User: A phenylalanine on one target helix sits where two helices of my minibinder meet. The target is a CorA family divalent cation transporter from Lactobacillaceae, possibly a single domain of it.

Target: MIKPEKTINGTKWIETIQINAEERATLEDQYGIDEDIIEYVTDNDESTNYVYDINEDDQLFIFLAPYALDKDALRYITQPFGMLLHKGVLFTFNQSHIPEVNTALSSALDNPEVKSVDAFILETLFTVVDSFIPISRGIRTCLDTLTFDLILVKLDQKQEFLIHEKLCTPL

Starting binder: MEKAKQLSQKPVDVLKNRSDDEDSDEKLRSLLEELRKEARQIANNSSSSDSGDFDFEGSNITRVFLLVLRIERPFRRRQ

The two are predicted to dock like this:
């Protein structure tokens, strides 16, 4: 299903859920999305990944969400979902129809502090991470490490801007 | 980036990670909320940058995404 187009602060967003063969052809033919990218986002065996295709100017973000509890094994099953930035349009792919992904996307859309497509992608991701808390306590160390890593990104962002200005100024 | 080999989805072992302490869940949610705010600031700074020439491997949203993927590392099976 390809849902009606929405807008995130001026960026078009096309949400998809469980696309069939005809809908795949529409995405390839009408929107020019590469066949290999469609295969990545429709493959339930995918793991977390980031893919950049400079020829198509595509950014693909794939990450895992909690999907179902296997009560016999007392283990949670995860499934991937994808977000694609393609020619200034955001596409989202929830092939397994994961409820937590639908909730995360809706919550990010309704959040007034989300003011760009980049912030929308990250907000959706963090809401999905939040859904792992009740089923795994082992993420605490990863969250503590992320705090320090995000501080470093903010410092580098300021330093990269200053260095880029000096190196790219015309003489 | 070319993907040479795919990893399959892996079950999360709920029993090994079970917690009897509700305060631990609240502390993790509070930490995650602080991390959300930091990530939002990073995303906002990307939109205010004058360079526009950032390498996508070095773009701030890409870097944050790759760092957050580390949170899911315990849920992946090794190939």
């Amino acid at each position: 299903m390809i849902k009606p187009e929405k807008t995130i602060n001026g960026t078009k967003w096309i949400e998809t859920i469980q696309i069939n063969a005809e809908e795949r052809a529409t995405l390839e033919d009408q929107y020019g999305i590469d066949e290999d990218i469609i295969e990545y986002v429709t493959d339930n065996d995918e793991s977390t990944n980031y893919v950049y295709d400079i020829n198509e100017d595509d950014q693909l973000f794939i990450f895992l969400a909690p999907y179902a509890l296997d009560k016999d094994a007392l283990r949670y099953i995860t499934q991937p979902f994808g977000m694609l930035l393609h020619k200034g349009v955001l596409f989202t792919f929830n092939q397994s129809h994961i409820p937590e992904v639908n909730t995360a996307l809706s919550s990010a859309l309704d959040n007034p502090e989300v003011k760009s497509v980049d912030a929308f992608i990250l907000e959706t991701l963090f809401t999905v991470v939040d859904s792992f808390i009740p089923i795994s306590r082992g993420i605490r160390t990863c969250l503590d490490t992320l705090t320090f890593d995000l501080i470093l990104v903010k410092l580098d962002q300021k330093q990269e801007f200053l260095i880029h200005e000096k190196l790219c100024t015309p003489l | 980036m070319e993907k040479a080999k795919q990893l399959s989805q892996k079950p999360v072992d709920v029993l090994k990670n079970r917690s009897d302490d509700e305060d631990s869940d609240e502390k993790l949610r509070s930490l995650l909320e602080e991390l959300r705010k930091e990530a939002r600031q990073i995303a906002n700074n990307s939109s205010s940058s004058d360079s526009g020439d950032f390498d996508f491997e070095g773009s701030n949203i890409t870097r944050v995404f790759l760092l957050v993927l580390r949170i899911e590392r315990p849920f992946r099976r090794r190939q």

How does the binder engage this site?

Advisor: That residue is target Phe126, surrounded by Leu32, Leu35, Arg36 and Ala39 of binder helix 2 and Val68 of binder helix 3. Helix 3 also covers aromatic residues on the target's strands. Every structure and binding verdict here comes from computation, with no experiment behind it. Each trial makes substitutions in the incumbent, the best binder so far.

User: What does V14W/L28V/P74D do?

Advisor: Val14 in helix 1 grazes target Leu74 and Ile135, Leu28 in helix 2 rests on target Ile133 and Arg140, and Pro74 has no stable partner. The variant scores below the incumbent and cannot be placed reliably. Valine may be too short at position 28, though the others could be responsible.

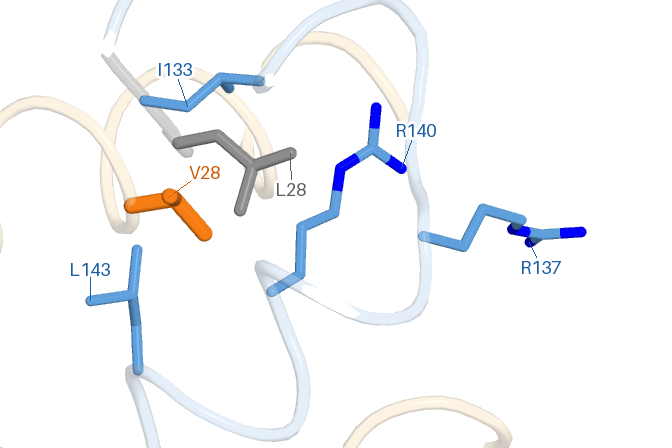
L28V near target Ile133 and Arg140, with the old side chain gray, the new one orange and target residues blue. These views use one predicted model apiece and draw its polar contacts as dashes; a bond that most other predictions lack is treated as absent in the text.

User: And Q9T/L35K/F65Y?

Advisor: Gln9 makes no lasting contact. Leu35 lies against target Phe126, Leu143, Leu146 and Leu150, and Phe65 in helix 3 against target Tyr50, Phe61, Phe63 and Leu125. The set is predicted to diminish binding, and its geometry is uncertain. A charge and a hydroxyl probably suit these greasy patches poorly.

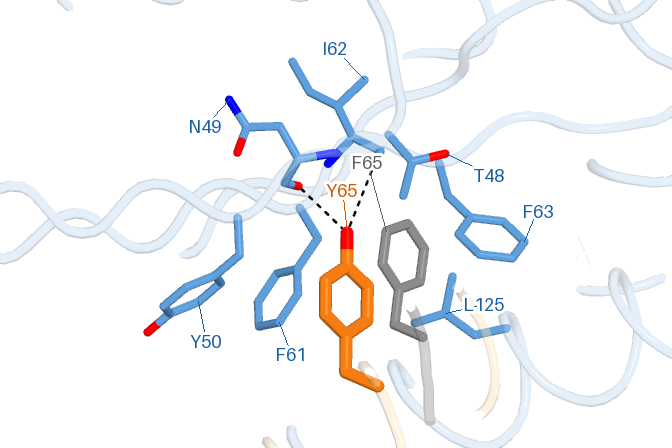
F65Y among target Tyr50, Phe61, Phe63 and Leu125.

User: What about V64A/F65L/E72Q, all in helix 3?

Advisor: Val64 touches target Leu122 and Leu150, and Phe65 occupies the aromatic patch. Glu72 meets target Phe63 and Phe132 and hydrogen-bonds to the target's Leu64 backbone. The trio is expected to hurt, and no dependable arrangement emerges. Shrinking two neighbouring hydrophobic side chains may leave a gap.

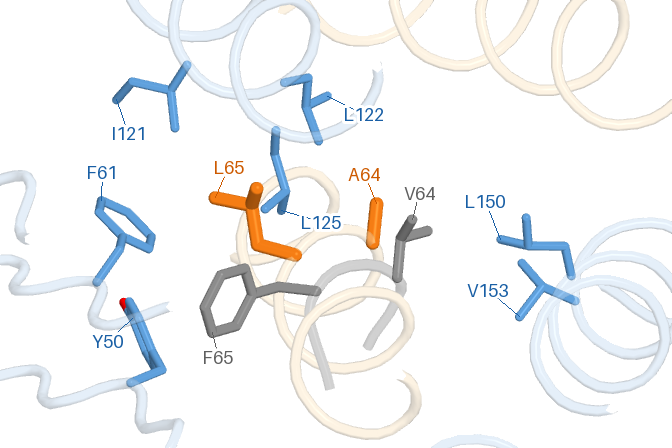
F65L and V64A near target Tyr50, Phe61, Leu122 and Leu150.

User: How does L15F/R40E/L69P/R76S fare?

Advisor: Leu15 touches target Leu74, and Arg40 in helix 2 forms salt bridges with target Glu113 and Glu123. In helix 3, Leu69 contacts target Thr48 and Phe63, while Arg76 hydrogen-bonds to that threonine. The combination is predicted to destabilize the complex, leaving its contacts unresolved. Repulsion between glutamates and a proline-distorted helix are both plausible causes.

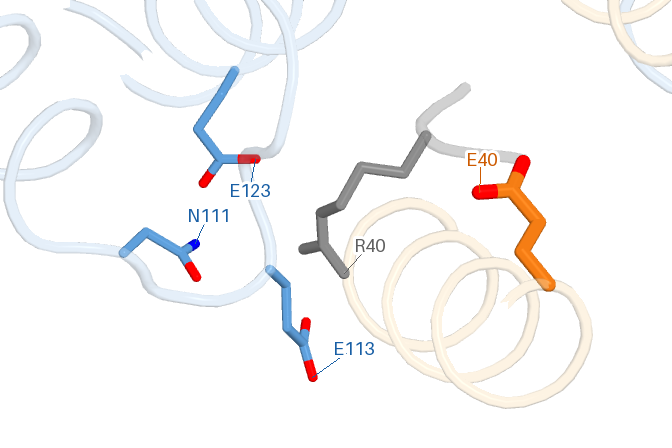
R40E, overlaid on the incumbent's pose, near target Glu113 and Glu123.

User: What happens with E22D/L35F?

Advisor: Both are in helix 2, where Glu22 has no regular partner and Leu35 nestles between target Phe126 and nearby leucines. The pair is inferior by the score, with no clear placement. Together with the lysine variant, this suggests that position 35 needs leucine's shape as well as its hydrophobicity, although neither trial isolates it.

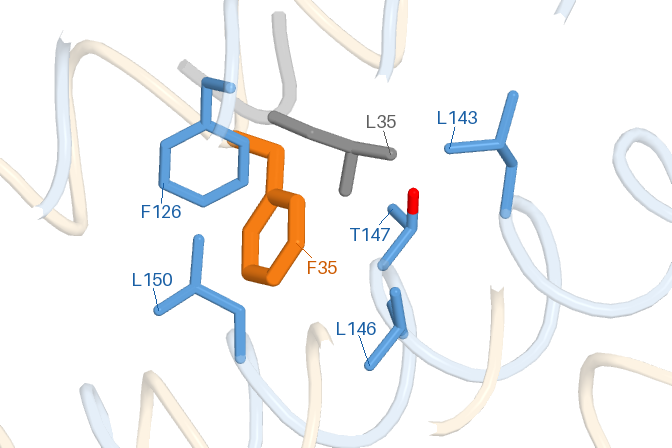
L35F among target Phe126, Leu143, Leu146 and Leu150.

User: And R40G/F56L/R63T?

Advisor: Arg40 pairs with the target glutamates, loop residue Phe56 leans on target Tyr52 and Gln59, and Arg63 in helix 3 pairs with target Asp156. This variant scores below the incumbent, and its docking is unsettled. Lost salt bridges could explain that, as could glycine loosening helix 2.

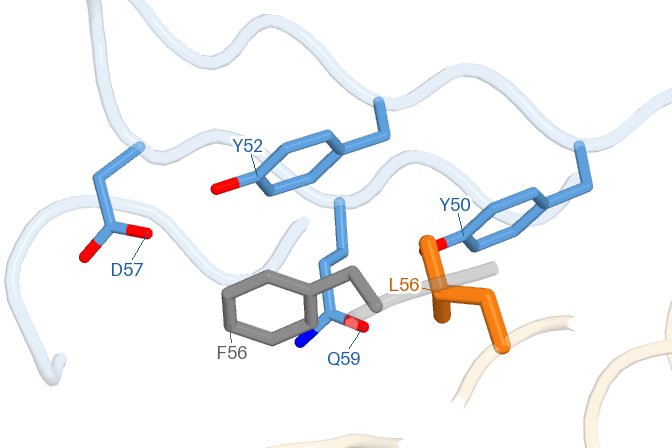
F56L, overlaid on the incumbent's pose, near target Tyr52 and Gln59.

User: What comes of K3R/Q9D/L15V/L67E?

Advisor: Lys3 and Gln9 lack consistent contacts, Leu15 meets target Leu74, and Leu67 in helix 3 lies against target Asp149. The set is expected to hurt and yields no trustworthy structure. Glutamate at position 67 might repel that aspartate.

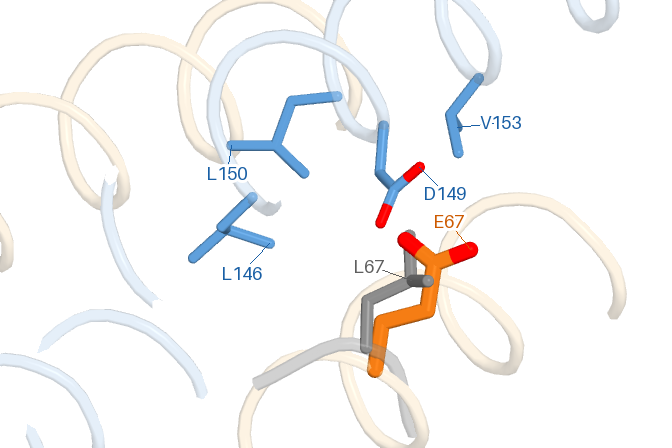
L67E, overlaid on the incumbent's pose, near target Asp149 and Leu150.

User: How about Q6D/K27M/E72R?

Advisor: Only Glu72 steadily engages the target, at Thr48, Phe63, Leu64 and Phe132. The substitutions are predicted to diminish binding, so the starting design remains the incumbent. The new placement is doubtful, but arginine may be too long to preserve the backbone hydrogen bond.

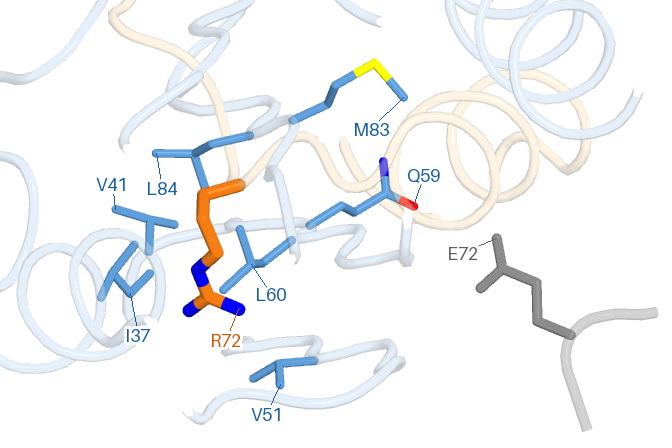
E72R, overlaid on the incumbent's pose, with target Val51, Gln59 and Leu60.

User: What does D20N/T62V/V68L/E72Q do?

Advisor: Asp20 has no fixed partner, Thr62 hydrogen-bonds to target Tyr50, Val68 touches target Leu125, Phe126 and Leu146, and Glu72 holds the target's Leu64 backbone. The set is predicted to boost binding and becomes the incumbent.

The binder shifts. Val62 rests on target Tyr50 without the hydrogen bond, Leu68 trades target Leu146 for Phe63, and Gln72 keeps the backbone bond. The longer leucine may join the target's helix and strand patches more fully. E72Q also appears in an earlier, lower-scoring variant, so it guarantees no gain.

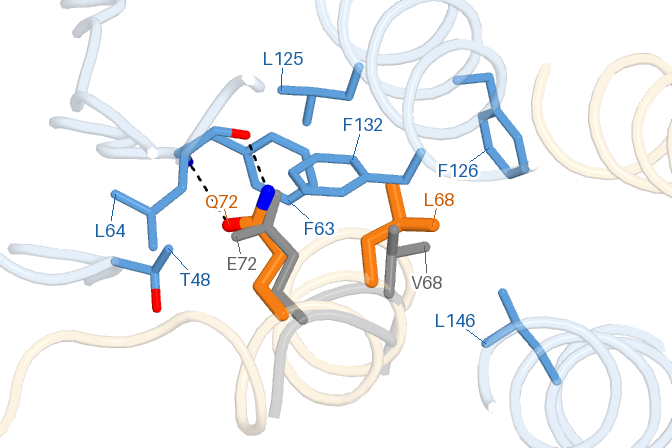
E72Q and V68L near target Phe63, Leu64, Leu125 and Phe126.

User: And F56V/L68Y/F75M?

Advisor: Phe56 now touches target Tyr50, and Leu68 spans target Phe63, Leu125 and Phe126. Phe75 in helix 3 contacts target Thr78, Phe132 and Ser136. The variant scores far below the incumbent, without a credible binding mode. Tyrosine may crowd position 68, and losing two aromatic rings elsewhere could add to the cost.

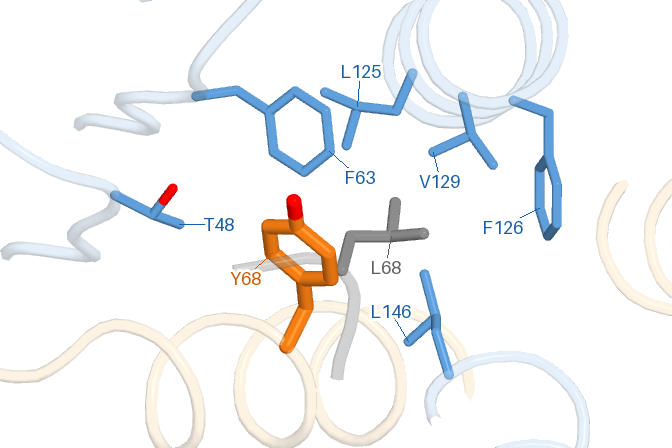
L68Y near target Phe63, Leu125, Phe126 and Val129.

User: What about D21S/L69D?

Advisor: Asp21 in helix 2 forms a salt bridge with target Arg137, and Leu69 rests on target Thr48 and Phe63. The pair is predicted to stabilize the complex, and both are carried forward.

Ser21 only brushes target Arg140, while Asp69 hydrogen-bonds to target Thr48. As the binder resettles, its Phe65 gains target Thr48 and Ile62, and its Leu68 gains target Val129. A polar partner for the threonine may seat helix 3 better, though the two substitutions are not separated.

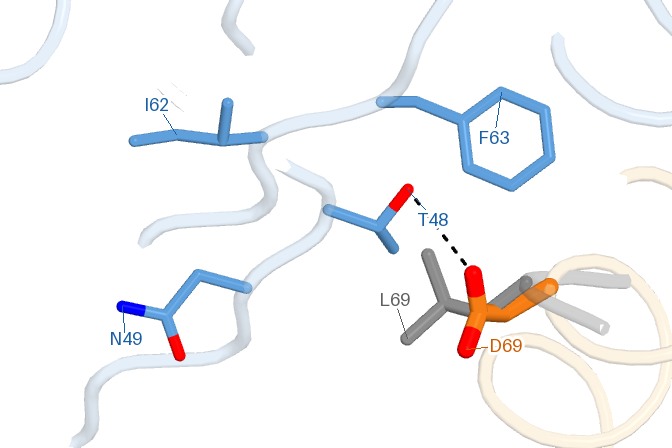
L69D beside target Thr48 and Phe63.

User: How does R36V/Q72F fare?

Advisor: Arg36 lies along target Phe126, forms salt bridges with target Glu123 and Asp130, and hydrogen-bonds to target Thr127. Gln72 bonds to the target's Leu64 backbone. The pair is predicted to diminish binding sharply, and the new contacts are indeterminate. Neither replacement side chain can make those polar interactions, which is a likely reason.

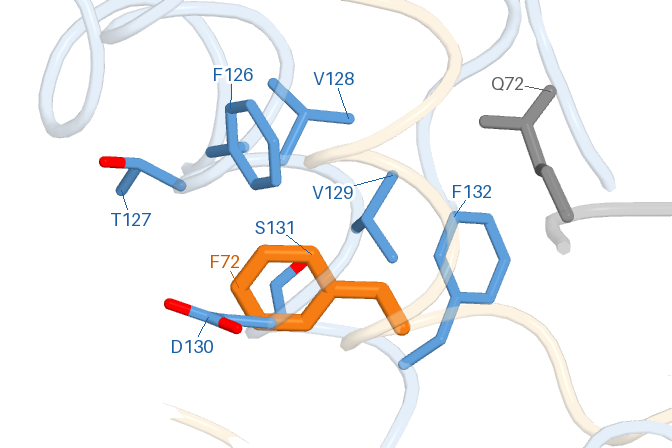
Q72F, overlaid on the incumbent's pose, with target Val128, Val129 and Phe132.

User: And R36Y/L68Y/R78L?

Advisor: Arg36 holds that polar network, Leu68 sits in the hydrophobic centre, and Arg78 in helix 3 touches target Ile77. This variant is far inferior by the score and has no convincing fit. Both variants containing L68Y drop steeply, consistent with crowding, but losing the Arg36 salt bridges could suffice here.

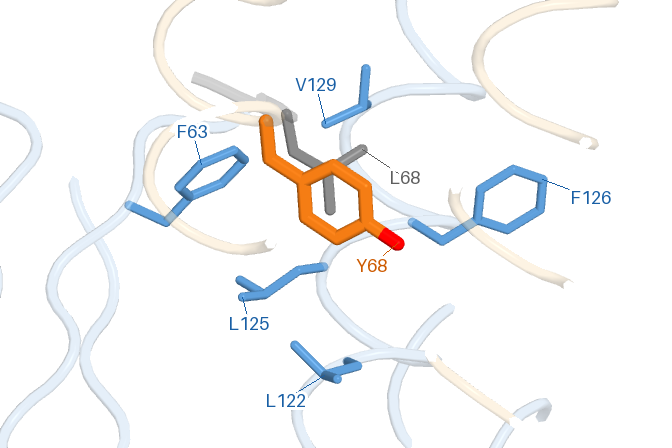
L68Y among target Phe63, Leu122, Leu125 and Phe126.

User: What happens with L32Q/S46R/Q72L/R78L?

Advisor: In helix 2, Leu32 covers target Val129 and Ile133, and Ser46 skims target Asp118. Gln72 bonds to target Leu64, and Arg78 meets target Ile77. The set is expected to hurt greatly, with the binder's position left in doubt. It makes a hydrophobic contact polar and removes a hydrogen-bonding group, and either may matter.

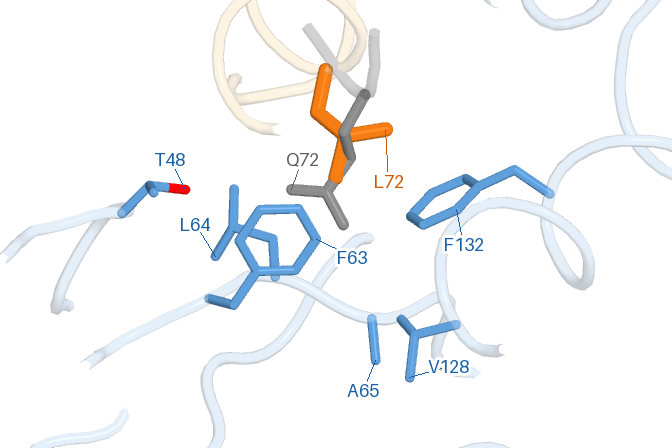
Q72L near target Phe63, Leu64 and Phe132.

User: How about F56P/N60V/Q79M?

Advisor: Phe56 rests on target Tyr52, Asn60 has no persistent contact, and Gln79 at the binder's tail just reaches target Arg75. The trio is superior by the score and becomes the incumbent.

In an adjusted pose, Pro56 meets target Tyr50 and Tyr52, Val60 remains unengaged, and Met79 settles against target Tyr76, Ile77, Phe132 and Ile135. Flexible, nonpolar methionine plausibly extends the interface, though proline against aromatic rings may also contribute.

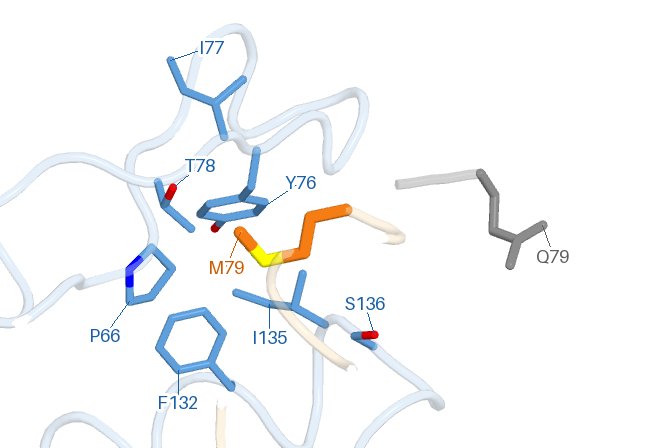
Q79M, with the old binder overlaid on the new pose, near target Tyr76, Ile77, Phe132 and Ile135.

User: What does A43Q/N44D do?

Advisor: Near the end of helix 2, Ala43 touches target Asp118 and Ala119, and its backbone bonds to target Ser116. Asn44 hydrogen-bonds to the target backbone at Glu113, Lys115 and Ser116. The pair is predicted to destabilize the complex.

Gln43 retains only target Asp118, and Asp44 disengages. Aspartate lacks asparagine's hydrogen-bond donor, and glutamine may be too bulky for so close an approach.

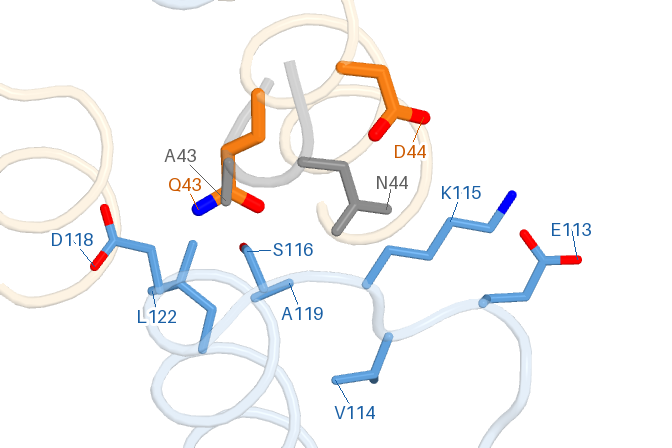
A43Q and N44D near target Glu113, Lys115, Ser116 and Asp118.

User: And A39S/I61L/R77A?

Advisor: Ala39 touches target Phe126. In helix 3, Ile61 sits among target Phe61, Asp118, Ile121 and Leu122, while Arg77 grazes target Pro170. The set is expected to help and is carried forward.

Leu61 keeps the same partners, Ser39 only skims target Leu122 and Phe126, and Ala77 has no regular contact. Binder Val62 gains target Phe61, but binder Arg76 loses its bond to target Thr48. These contacts do not clearly explain the gain.

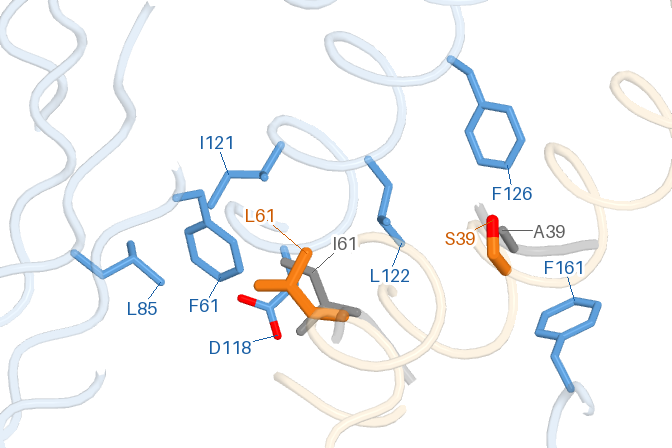
I61L and A39S near target Phe61, Ile121, Leu122 and Phe126.

User: What about D25I/R78W?

Advisor: Asp25 in helix 2 lightly touches target Ile133 and Arg137, and Arg78 brushes target Ser136. The variant scores about level with the incumbent, which stays. The binder moves, setting Ile25 against target Arg137 and Trp78 against target Ile139. These peripheral contacts may be too exposed to add much.

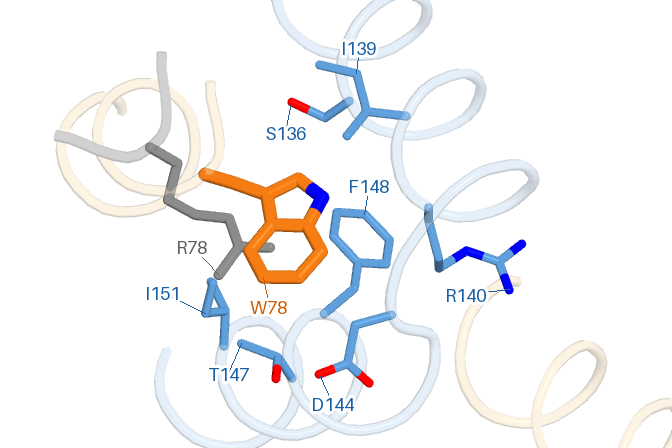
R78W, with the old binder overlaid on the new pose, near target Ser136 and Ile139.

User: Which design is best overall?

Advisor: The one carrying D20N/D21S/A39S/F56P/N60V/I61L/T62V/V68L/L69D/E72Q/R77A/Q79M. It scores far above the start, and its interface is predicted with confidence.

Final binder: MEKAKQLSQKPVDVLKNRSNSEDSDEKLRSLLEELRKESRQIANNSSSSDSGDFDPEGSVLVRVFLLLDRIQRPFRARM

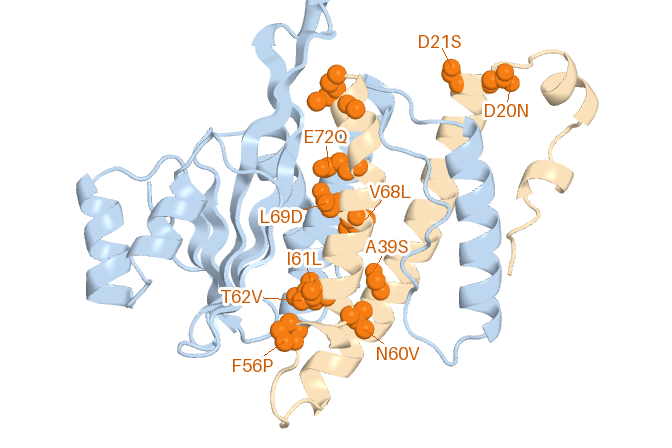
The whole final complex, with the target pale blue, the binder pale orange and side chains that differ from the start as orange spheres.

User: What does this target want from a binder?

Advisor: The predictions favor a closely fitted hydrophobic centre: leucines at binder positions 32, 35 and 68 around target Phe126, aliphatic residues at 61, 62 and 64, and phenylalanine at 65 against the aromatic strands. Binder Pro56 extends this surface at one end, and Phe75 and Met79 at the other.

Around it, they favor specific polar partners. Binder Arg36 and Arg40 meet the target's acidic residues, the amides of binder Asn44 and Gln72 bond to its backbone, and binder Asp69 pairs with target Thr48.

Because the substitutions come in groups, each preference is an inference. On that basis, the predictions argue against charge or aromatic bulk at binder position 35, tyrosine at 68, shrinking 64 and 65, enlarging 43, proline at 69, and removing the salt-bridging arginines or the backbone-binding amides.